# Redesigning a nanobody against YqaH, one change at a time

The target is YqaH, a small protein from Bacillota; the chain used here may be only one domain of it. The binder is a nanobody of 126 residues. Both are numbered sequentially along the chains shown, not by an antibody scheme.

Target, YqaH: MNTNHFLKADVPIAKRKIESAEELSIMLSEALRDGDYEEAISLAGSIKVLTEDISRLANKGRLYETALKMQQQGINLTVVSRCIG

Binder, starting design: QVQLVESGGGLVQAGGSLRLSCAVSGRTSRIKAMGWFRQAPGKEREFVATIKWSDGSTLYADSVKGRFTISRDTAKNMVFLQMNSLKIEDTALYYCAVYHISSSDLLSDGSEAGYWGQGTQVTVSS

The structures and the outcomes below are all computed, and no measurement has confirmed them.

In the starting model, the nanobody lies against helices of the target, using two of its loops. In CDR1, the binder's Arg27 and Arg30 form salt bridges with the target's acidic Asp34 and Asp36, while Lys32 rests on Met27. CDR3 covers more ground. His100 and Tyr115 sit near the target's Glu39 and Ser42, Ile101 meets Leu24, Asp105 pairs with Arg16, and Glu112 pairs with Lys17. Each trial below alters the current lead, meaning the best design up to that point.

1. The change is leucine 106 to serine, in CDR3. This variant is predicted to lose affinity, so the starting design stays the current lead. Leu106 lies against the target's Lys17, covering the carbon chain of that residue. The serine variant has no reliable modelled pose, so its contacts are unknown. Serine is smaller and more polar, and probably covers Lys17 less well.

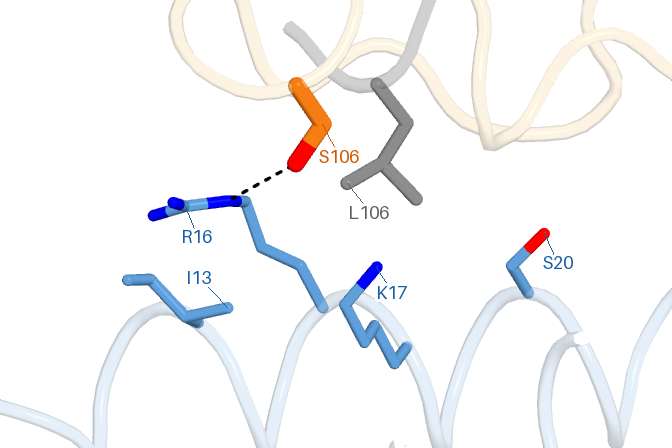
Leucine 106 to serine, with the old side chain in gray, the new one in orange and the target's Ile13, Arg16, Lys17 and Ser20 in blue. In every panel, a dashed line is a polar contact in that particular model; the description keeps to bonds found in a majority of the models.

2. The change is serine 111 to tyrosine, in CDR3. Scored against the current lead, the verdict is a predicted detriment, and the change is dropped. Ser111 only grazes the target's Val49 and Asp53. No dependable pose emerges for the tyrosine. A likely reason is bulk: a large ring has to fit where a very small side chain sat.

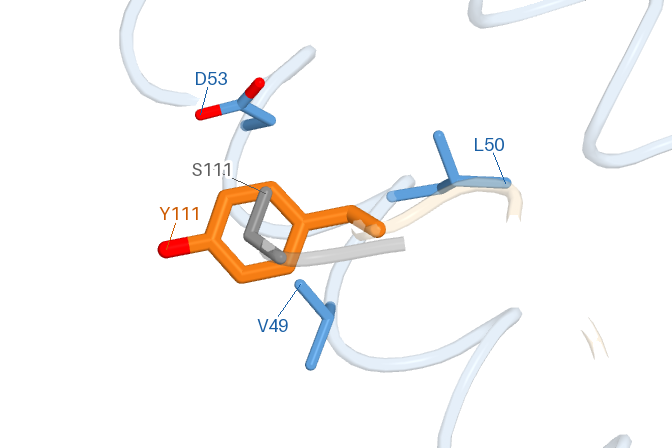
Serine 111 to tyrosine, near the target's Val49, Leu50 and Asp53.

3. The change is glycine 114 to aspartate, near the end of CDR3. Following it, the complex is predicted to show impaired binding, and the lead is unchanged. Gly114 has no side chain, and its backbone hydrogen-bonds to the target's Ser42. The aspartate version cannot be placed with confidence. Any side chain here adds bulk at a close backbone contact, which may be the problem.

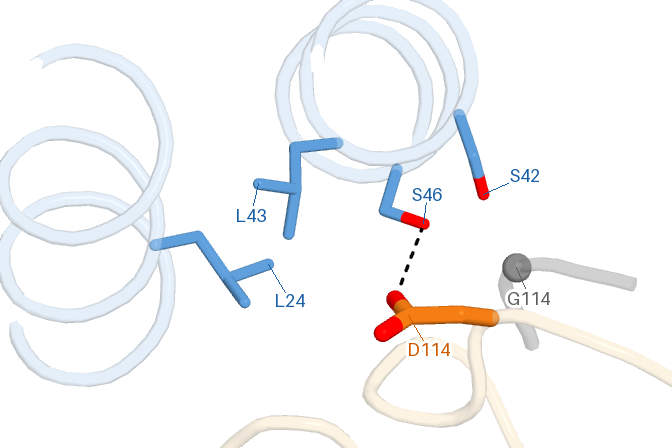
Glycine 114 to aspartate, near the target's Leu24, Ser42, Leu43 and Ser46.

4. Three CDR3 changes come together: aspartate 105 to threonine, serine 111 to leucine and alanine 113 to serine. In this variant, the bond with the target is predicted to be weaker than in the current lead, which stays in place. Asp105 holds a salt bridge with the target's Arg16; Ser111 and Ala113 make only light contact. The new pose is unreliable. Threonine carries no charge to pair with Arg16, a plausible cost, but the trial cannot separate the three changes.

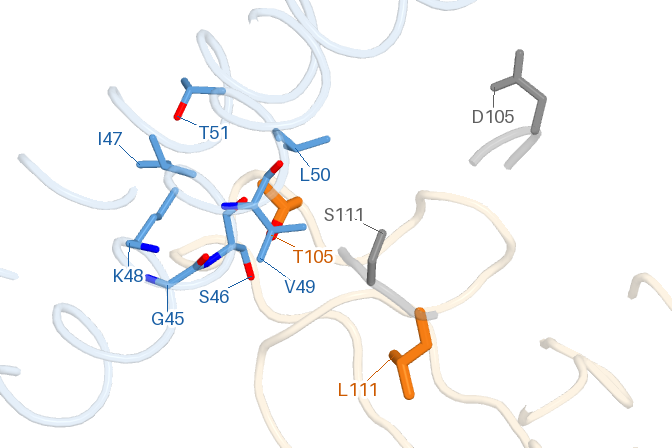
Serine 111 to leucine and aspartate 105 to threonine, with the variant laid onto the earlier pose and the target's Ser46, Val49 and Leu50 among the residues drawn.

5. Two CDR3 changes are paired: serine 102 to glycine and aspartate 105 to tyrosine. This binder is predicted to bind more weakly than the current lead, and neither change is kept. Ser102 has no steady contact with the target, whereas Asp105 again supplies the salt bridge to Arg16. The model gives no trustworthy placement for the pair. Tyrosine is aromatic but uncharged, so losing the charge pairing may matter, though glycine's share is unknown.

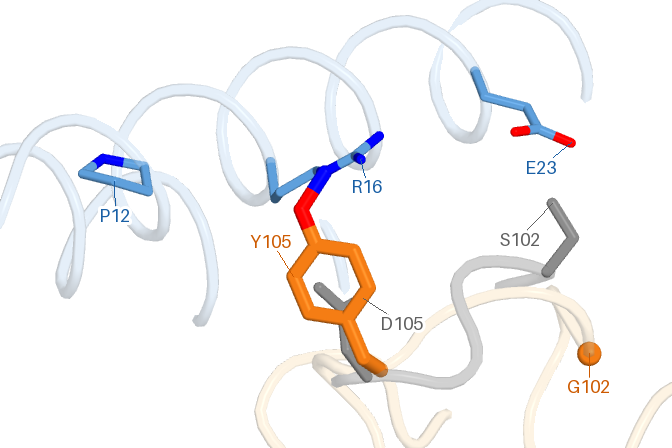
Aspartate 105 to tyrosine and serine 102 to glycine, near the target's Pro12, Arg16 and Glu23.

6. The change is arginine 30 to serine, in CDR1. The variant is predicted to lose affinity, and the lead stands. Arg30 reaches across the target's Ala31 and Glu39 and forms salt bridges with Asp34 and Asp36. With serine, the modelled pose is no longer dependable. Serine is short and neutral, so it cannot replace those charge pairings, which probably explains the loss.

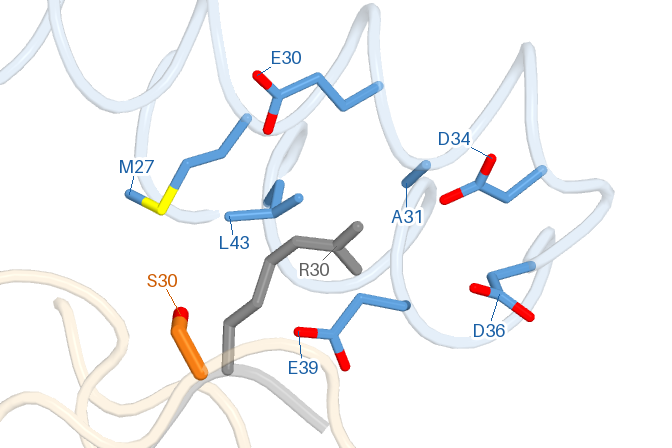
Arginine 30 to serine, near the target's Met27, Ala31, Asp34, Asp36 and Glu39.

7. Two CDR3 changes are paired: serine 103 to aspartate and tyrosine 115 to phenylalanine. Scored against the current lead, the verdict is beneficial, with a large predicted gain. Both are carried forward in a new lead. Ser103 merely skimmed the target's Arg16 and Ser20; Asp103 forms a salt bridge with Arg16. Phe115 gives up tyrosine's hydrogen bond to Glu39 but lies against Glu38, Glu39 and Ser42. In CDR1, Arg30 adds a salt bridge to Glu39. Opposite charges at Arg16 offer a sensible reason, but the two changes are not separated.

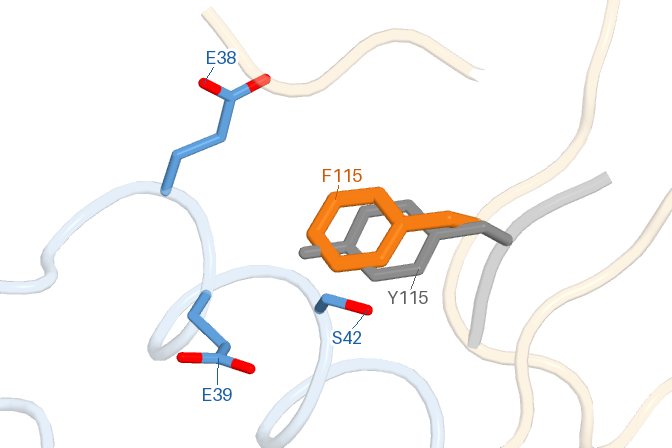
Tyrosine 115 to phenylalanine, near the target's Glu38, Glu39 and Ser42.

8. Three CDR3 changes are combined: aspartate 103 to tryptophan, glutamate 112 to methionine and phenylalanine 115 to isoleucine. Following them, the complex is predicted to show impaired binding, and all three are dropped. Trp103 still touches the target's Arg16 and hydrogen-bonds to Ser20, but the salt bridge is gone. Met112 swaps its pairing with Lys17 for contact with Val49 and Leu50. Ile115 has only a faint hold on Glu39 and Ser42. Lost charge pairing may contribute, though no single change can be blamed.

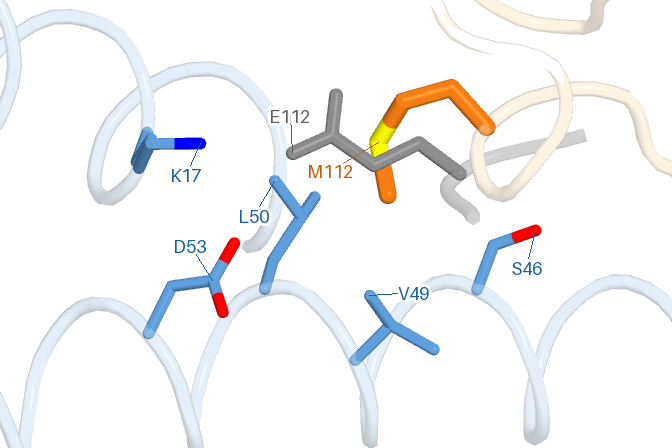
Glutamate 112 to methionine, near the target's Lys17, Ser46, Val49, Leu50 and Asp53.

9. The change is isoleucine 101 to tyrosine, in CDR3. In this variant, the bond with the target is predicted to be far weaker than in the current lead, which remains. Ile101 sits against the target's Leu24, one greasy side chain on another. The tyrosine variant yields no reliable pose. Tyrosine is larger and carries a polar hydroxyl, so it may suit this spot poorly.

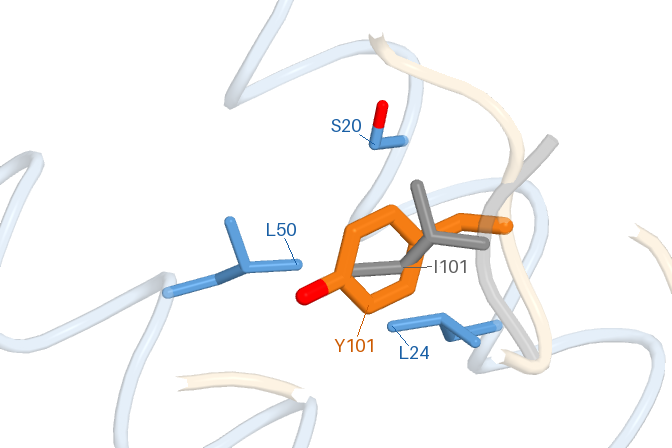
Isoleucine 101 to tyrosine, near the target's Ser20, Leu24 and Leu50.

10. Three changes are made at once: arginine 30 to tyrosine in CDR1, and histidine 100 to proline and phenylalanine 115 to tyrosine in CDR3. This binder is predicted to bind far more weakly than the current lead, and none is kept. Arg30 pairs with the target's Asp34, Asp36 and Glu39, while His100 hydrogen-bonds to Ser42. The model cannot settle the new arrangement. Tyrosine 30 lacks the positive charge that these acids favor, a likely part of the loss, but the trio is not untangled.

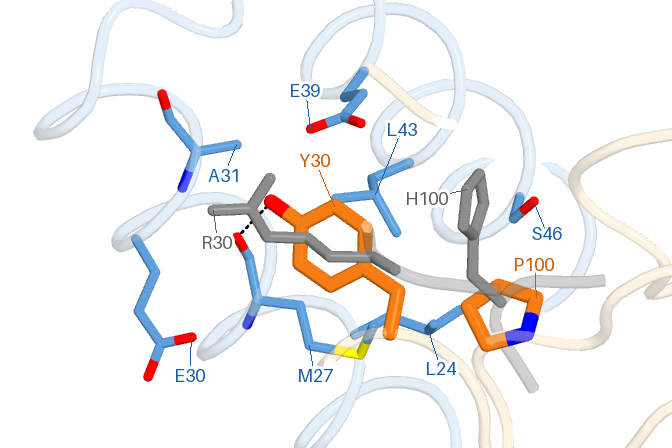
Arginine 30 to tyrosine and histidine 100 to proline, with the target's Met27, Ala31, Glu39 and Leu43 among the residues drawn.

11. The change is serine 29 to valine, in CDR1. The variant is predicted to lose a large amount of affinity, and serine stays. In the lead, the backbone of residue 29 hydrogen-bonds to the target's Glu39. The valine version has no confident placement, so whether that bond survives is unknown. The contacts do not explain the size of the drop.

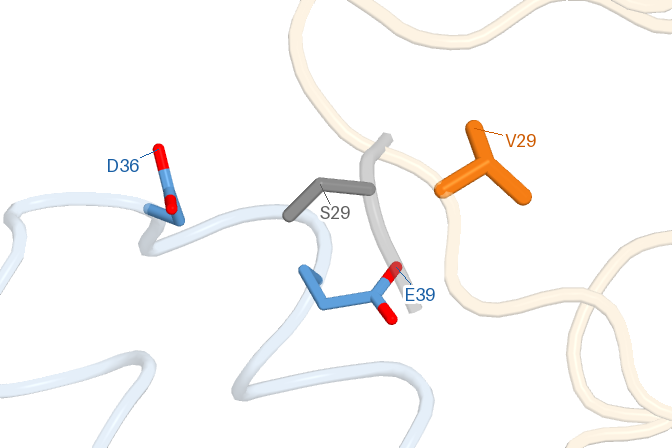
Serine 29 to valine, near the target's Asp36 and Glu39.

12. Two CDR1 changes are paired: arginine 27 to tyrosine and arginine 30 to leucine. Scored against the current lead, the verdict is strongly detrimental by prediction, and both are dropped. Arg27 pairs with the target's Asp36, and Arg30 with Asp34, Asp36 and Glu39. The variant's pose is uncertain. Two positive charges facing an acidic patch are gone, which probably hurts, but the trial does not show which counts more.

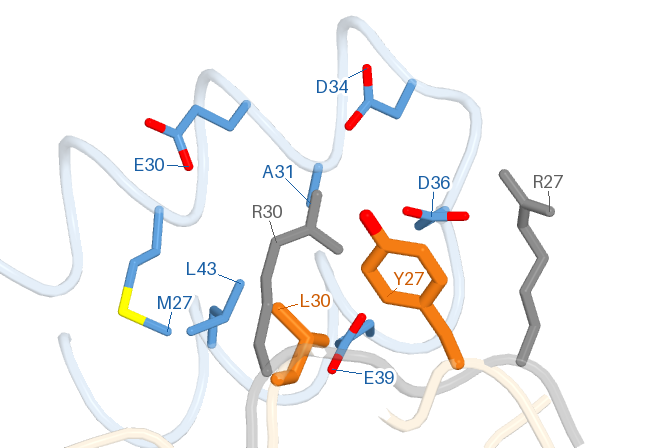
Arginine 30 to leucine and arginine 27 to tyrosine, with the variant laid onto the earlier pose and the target's Asp34, Asp36 and Glu39 among the residues drawn.

13. The change is glutamate 112 to aspartate, in CDR3. Following it, the complex is predicted to show severely impaired binding, and glutamate stays. Glu112 pairs with the target's Lys17 and lies on Leu50, though its charge is also close to that of Asp53. No firm pose is found for the aspartate. It keeps the negative charge on a shorter side chain, which may cover Leu50 less well.

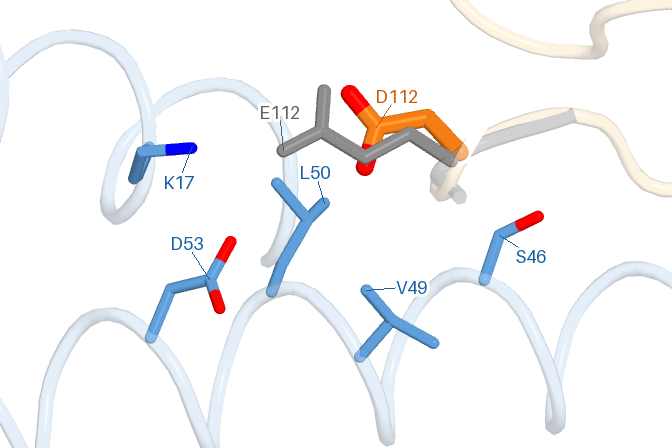
Glutamate 112 to aspartate, with the variant laid onto the earlier pose near the target's Lys17, Ser46, Val49, Leu50 and Asp53.

14. Three CDR3 changes are combined: serine 104 to proline, glutamate 112 to leucine and phenylalanine 115 to tyrosine. In this variant, the bond with the target is predicted to be stronger than in the current lead, and all three are carried forward. Residue 104 has no steady contact before or after. Leu112 gives up the salt bridge to Lys17, keeps its backbone hydrogen bond to Ser46, and lies on Val49 and Leu50. Tyr115 regains a hydrogen bond to Glu39. Leucine's greasy fit, free of repulsion from Asp53, may help, but the credit is shared.

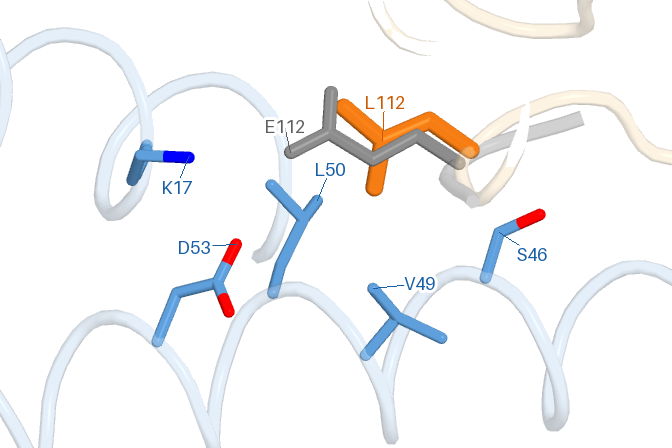
Glutamate 112 to leucine, near the target's Lys17, Ser46, Val49, Leu50 and Asp53.

15. Three CDR3 changes are combined: aspartate 105 to glutamate, leucine 106 to tyrosine and tyrosine 115 to tryptophan. This binder is predicted to bind far more weakly than the current lead, and none is kept. Glu105 leaves the target's Arg16 for Lys17 and comes close to the like-charged Asp53. Tyr106 gains hydrogen bonds to Lys17 and Asp53, but Trp115 loses the one to Glu39, and Leu112 loses its hold on Ser46 and Leu50. The new repulsion may contribute; the changes are not separated.

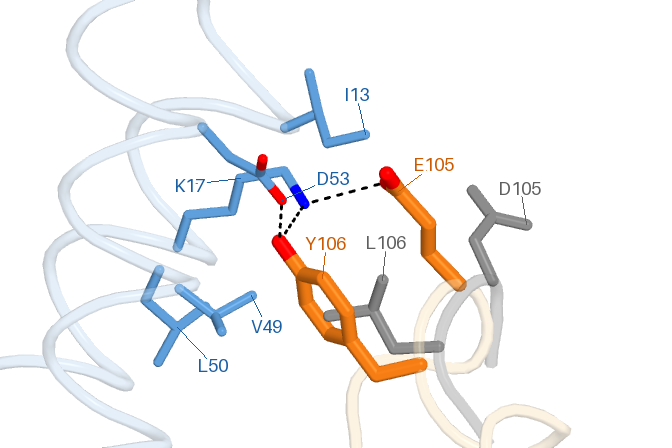
Leucine 106 to tyrosine and aspartate 105 to glutamate, with the old binder laid onto the new pose near the target's Ile13, Lys17, Val49, Leu50 and Asp53.

16. The change is arginine 27 to tyrosine, in CDR1. The variant is predicted to keep its affinity, roughly level with the current lead, so arginine stays. The salt bridge to the target's Asp36 disappears, but the tyrosine still lies against that residue. Nearby, Thr28 gains a hydrogen bond to Glu39. Contact from the ring may offset the lost charge pairing.

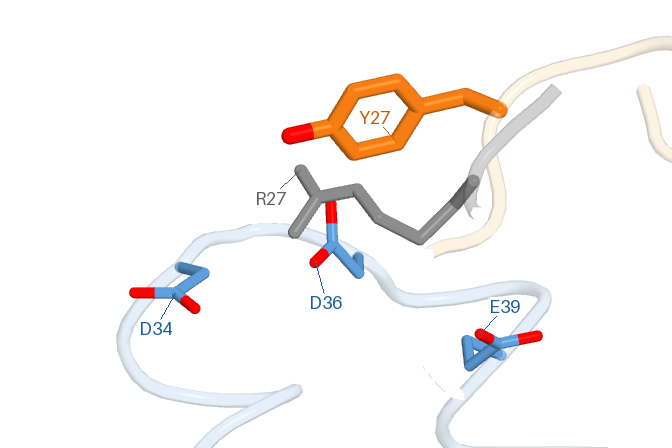
Arginine 27 to tyrosine, near the target's Asp34, Asp36 and Glu39.

17. The change is aspartate 109 to threonine, in CDR3. Scored against the current lead, the verdict is a predicted detriment, and aspartate stays. Asp109 sits near the target's Asp53, two like charges that should repel. Threonine removes that clash but makes no steady contact of its own. The contacts do not explain why the change costs affinity.

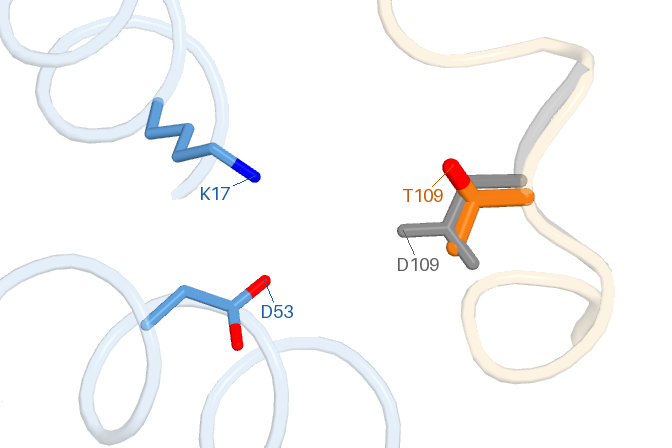
Aspartate 109 to threonine, near the target's Lys17 and Asp53.

18. The change is serine 29 to valine, in CDR1, now on the lead that carries Pro104, Leu112 and Tyr115. Following it, the complex is predicted to show improved binding, and valine is carried forward. Ser29 has no steady contact in this lead, and Val29 only brushes the target's Glu39. Elsewhere, Val2 regains its backbone hydrogen bond to Glu38, while Arg27 loses its salt bridge to Asp36. These mixed shifts do not clearly account for the gain.

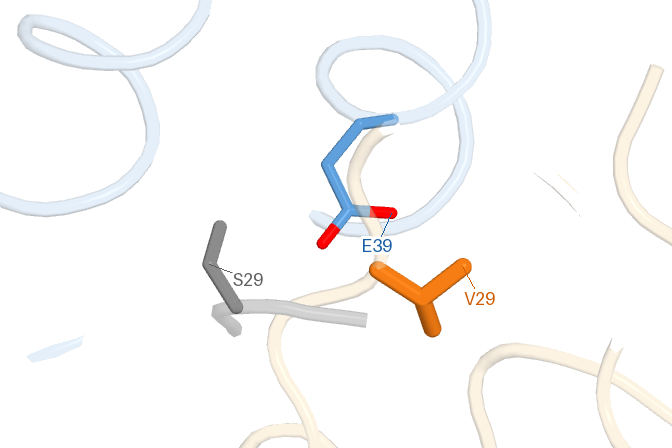
Serine 29 to valine, with the old binder laid onto the new pose near the target's Glu39.

19. The change is glycine 114 to threonine, in CDR3. In this variant, the bond with the target is predicted to be far weaker than in the current lead, and glycine stays. Threonine's side chain replaces the backbone hydrogen bond to the target's Ser42 with one of its own, yet the whole pose shifts. Val2 lets go of Glu38, while Arg27 and Arg30 find new salt bridges. The added bulk probably disturbs a close fit.

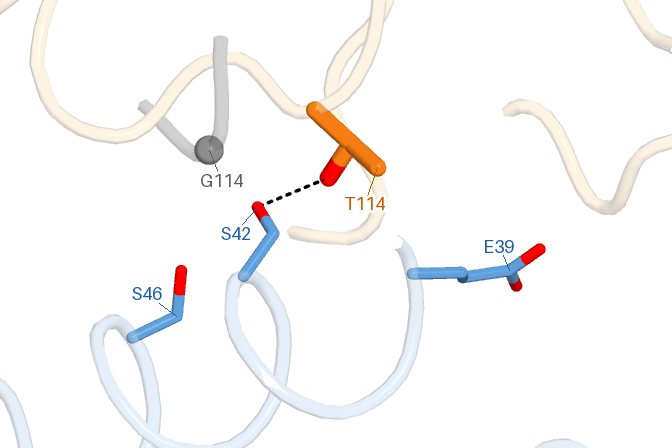
Glycine 114 to threonine, near the target's Glu39, Ser42 and Ser46.

The best design overall is the lead from trial 18. It differs from the start by serine 29 to valine, serine 103 to aspartate, serine 104 to proline and glutamate 112 to leucine, and is predicted to bind far better than the start.

Binder, final design: QVQLVESGGGLVQAGGSLRLSCAVSGRTVRIKAMGWFRQAPGKEREFVATIKWSDGSTLYADSVKGRFTISRDTAKNMVFLQMNSLKIEDTALYYCAVYHISDPDLLSDGSLAGYWGQGTQVTVSS

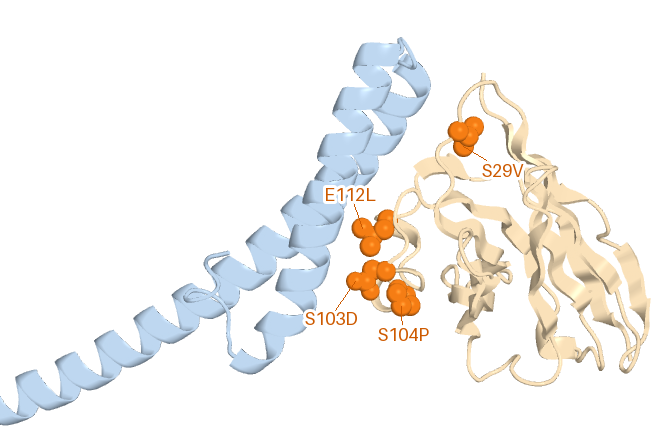
The whole final complex, with the target in pale blue, the binder in pale orange and the side chains that differ from the start as orange spheres.

What does this target want from a binder? In CDR1, the predictions favor a long, positively charged side chain at position 30, facing the target's Asp34 and Asp36. Serine there is worse alone, and tyrosine and leucine fail in combinations. Position 27 is more forgiving, since tyrosine does about as well as arginine. Valine at 29 depends on its surroundings, hurting in one lead and helping in a later one.

In CDR3, the predictions favor acids near the target's Arg16. Aspartate at 105 outlasts every replacement tried, and aspartate at 103 arrives with a large gain, though always alongside other changes. Greasy side chains suit position 101, against Leu24, and position 106, against Lys17. At 112, leucine over Val49 and Leu50 belongs to the best design, while aspartate is much worse than glutamate. Tyrosine at 115 can hydrogen-bond to Glu39, but its own contribution is never isolated.

The predictions advise against any side chain at position 114, where glycine's backbone meets Ser42, and against a bulky tyrosine at 111. They also caution against judging by charge alone: removing Asp109 from beside Asp53 looks sensible, yet is predicted to weaken binding.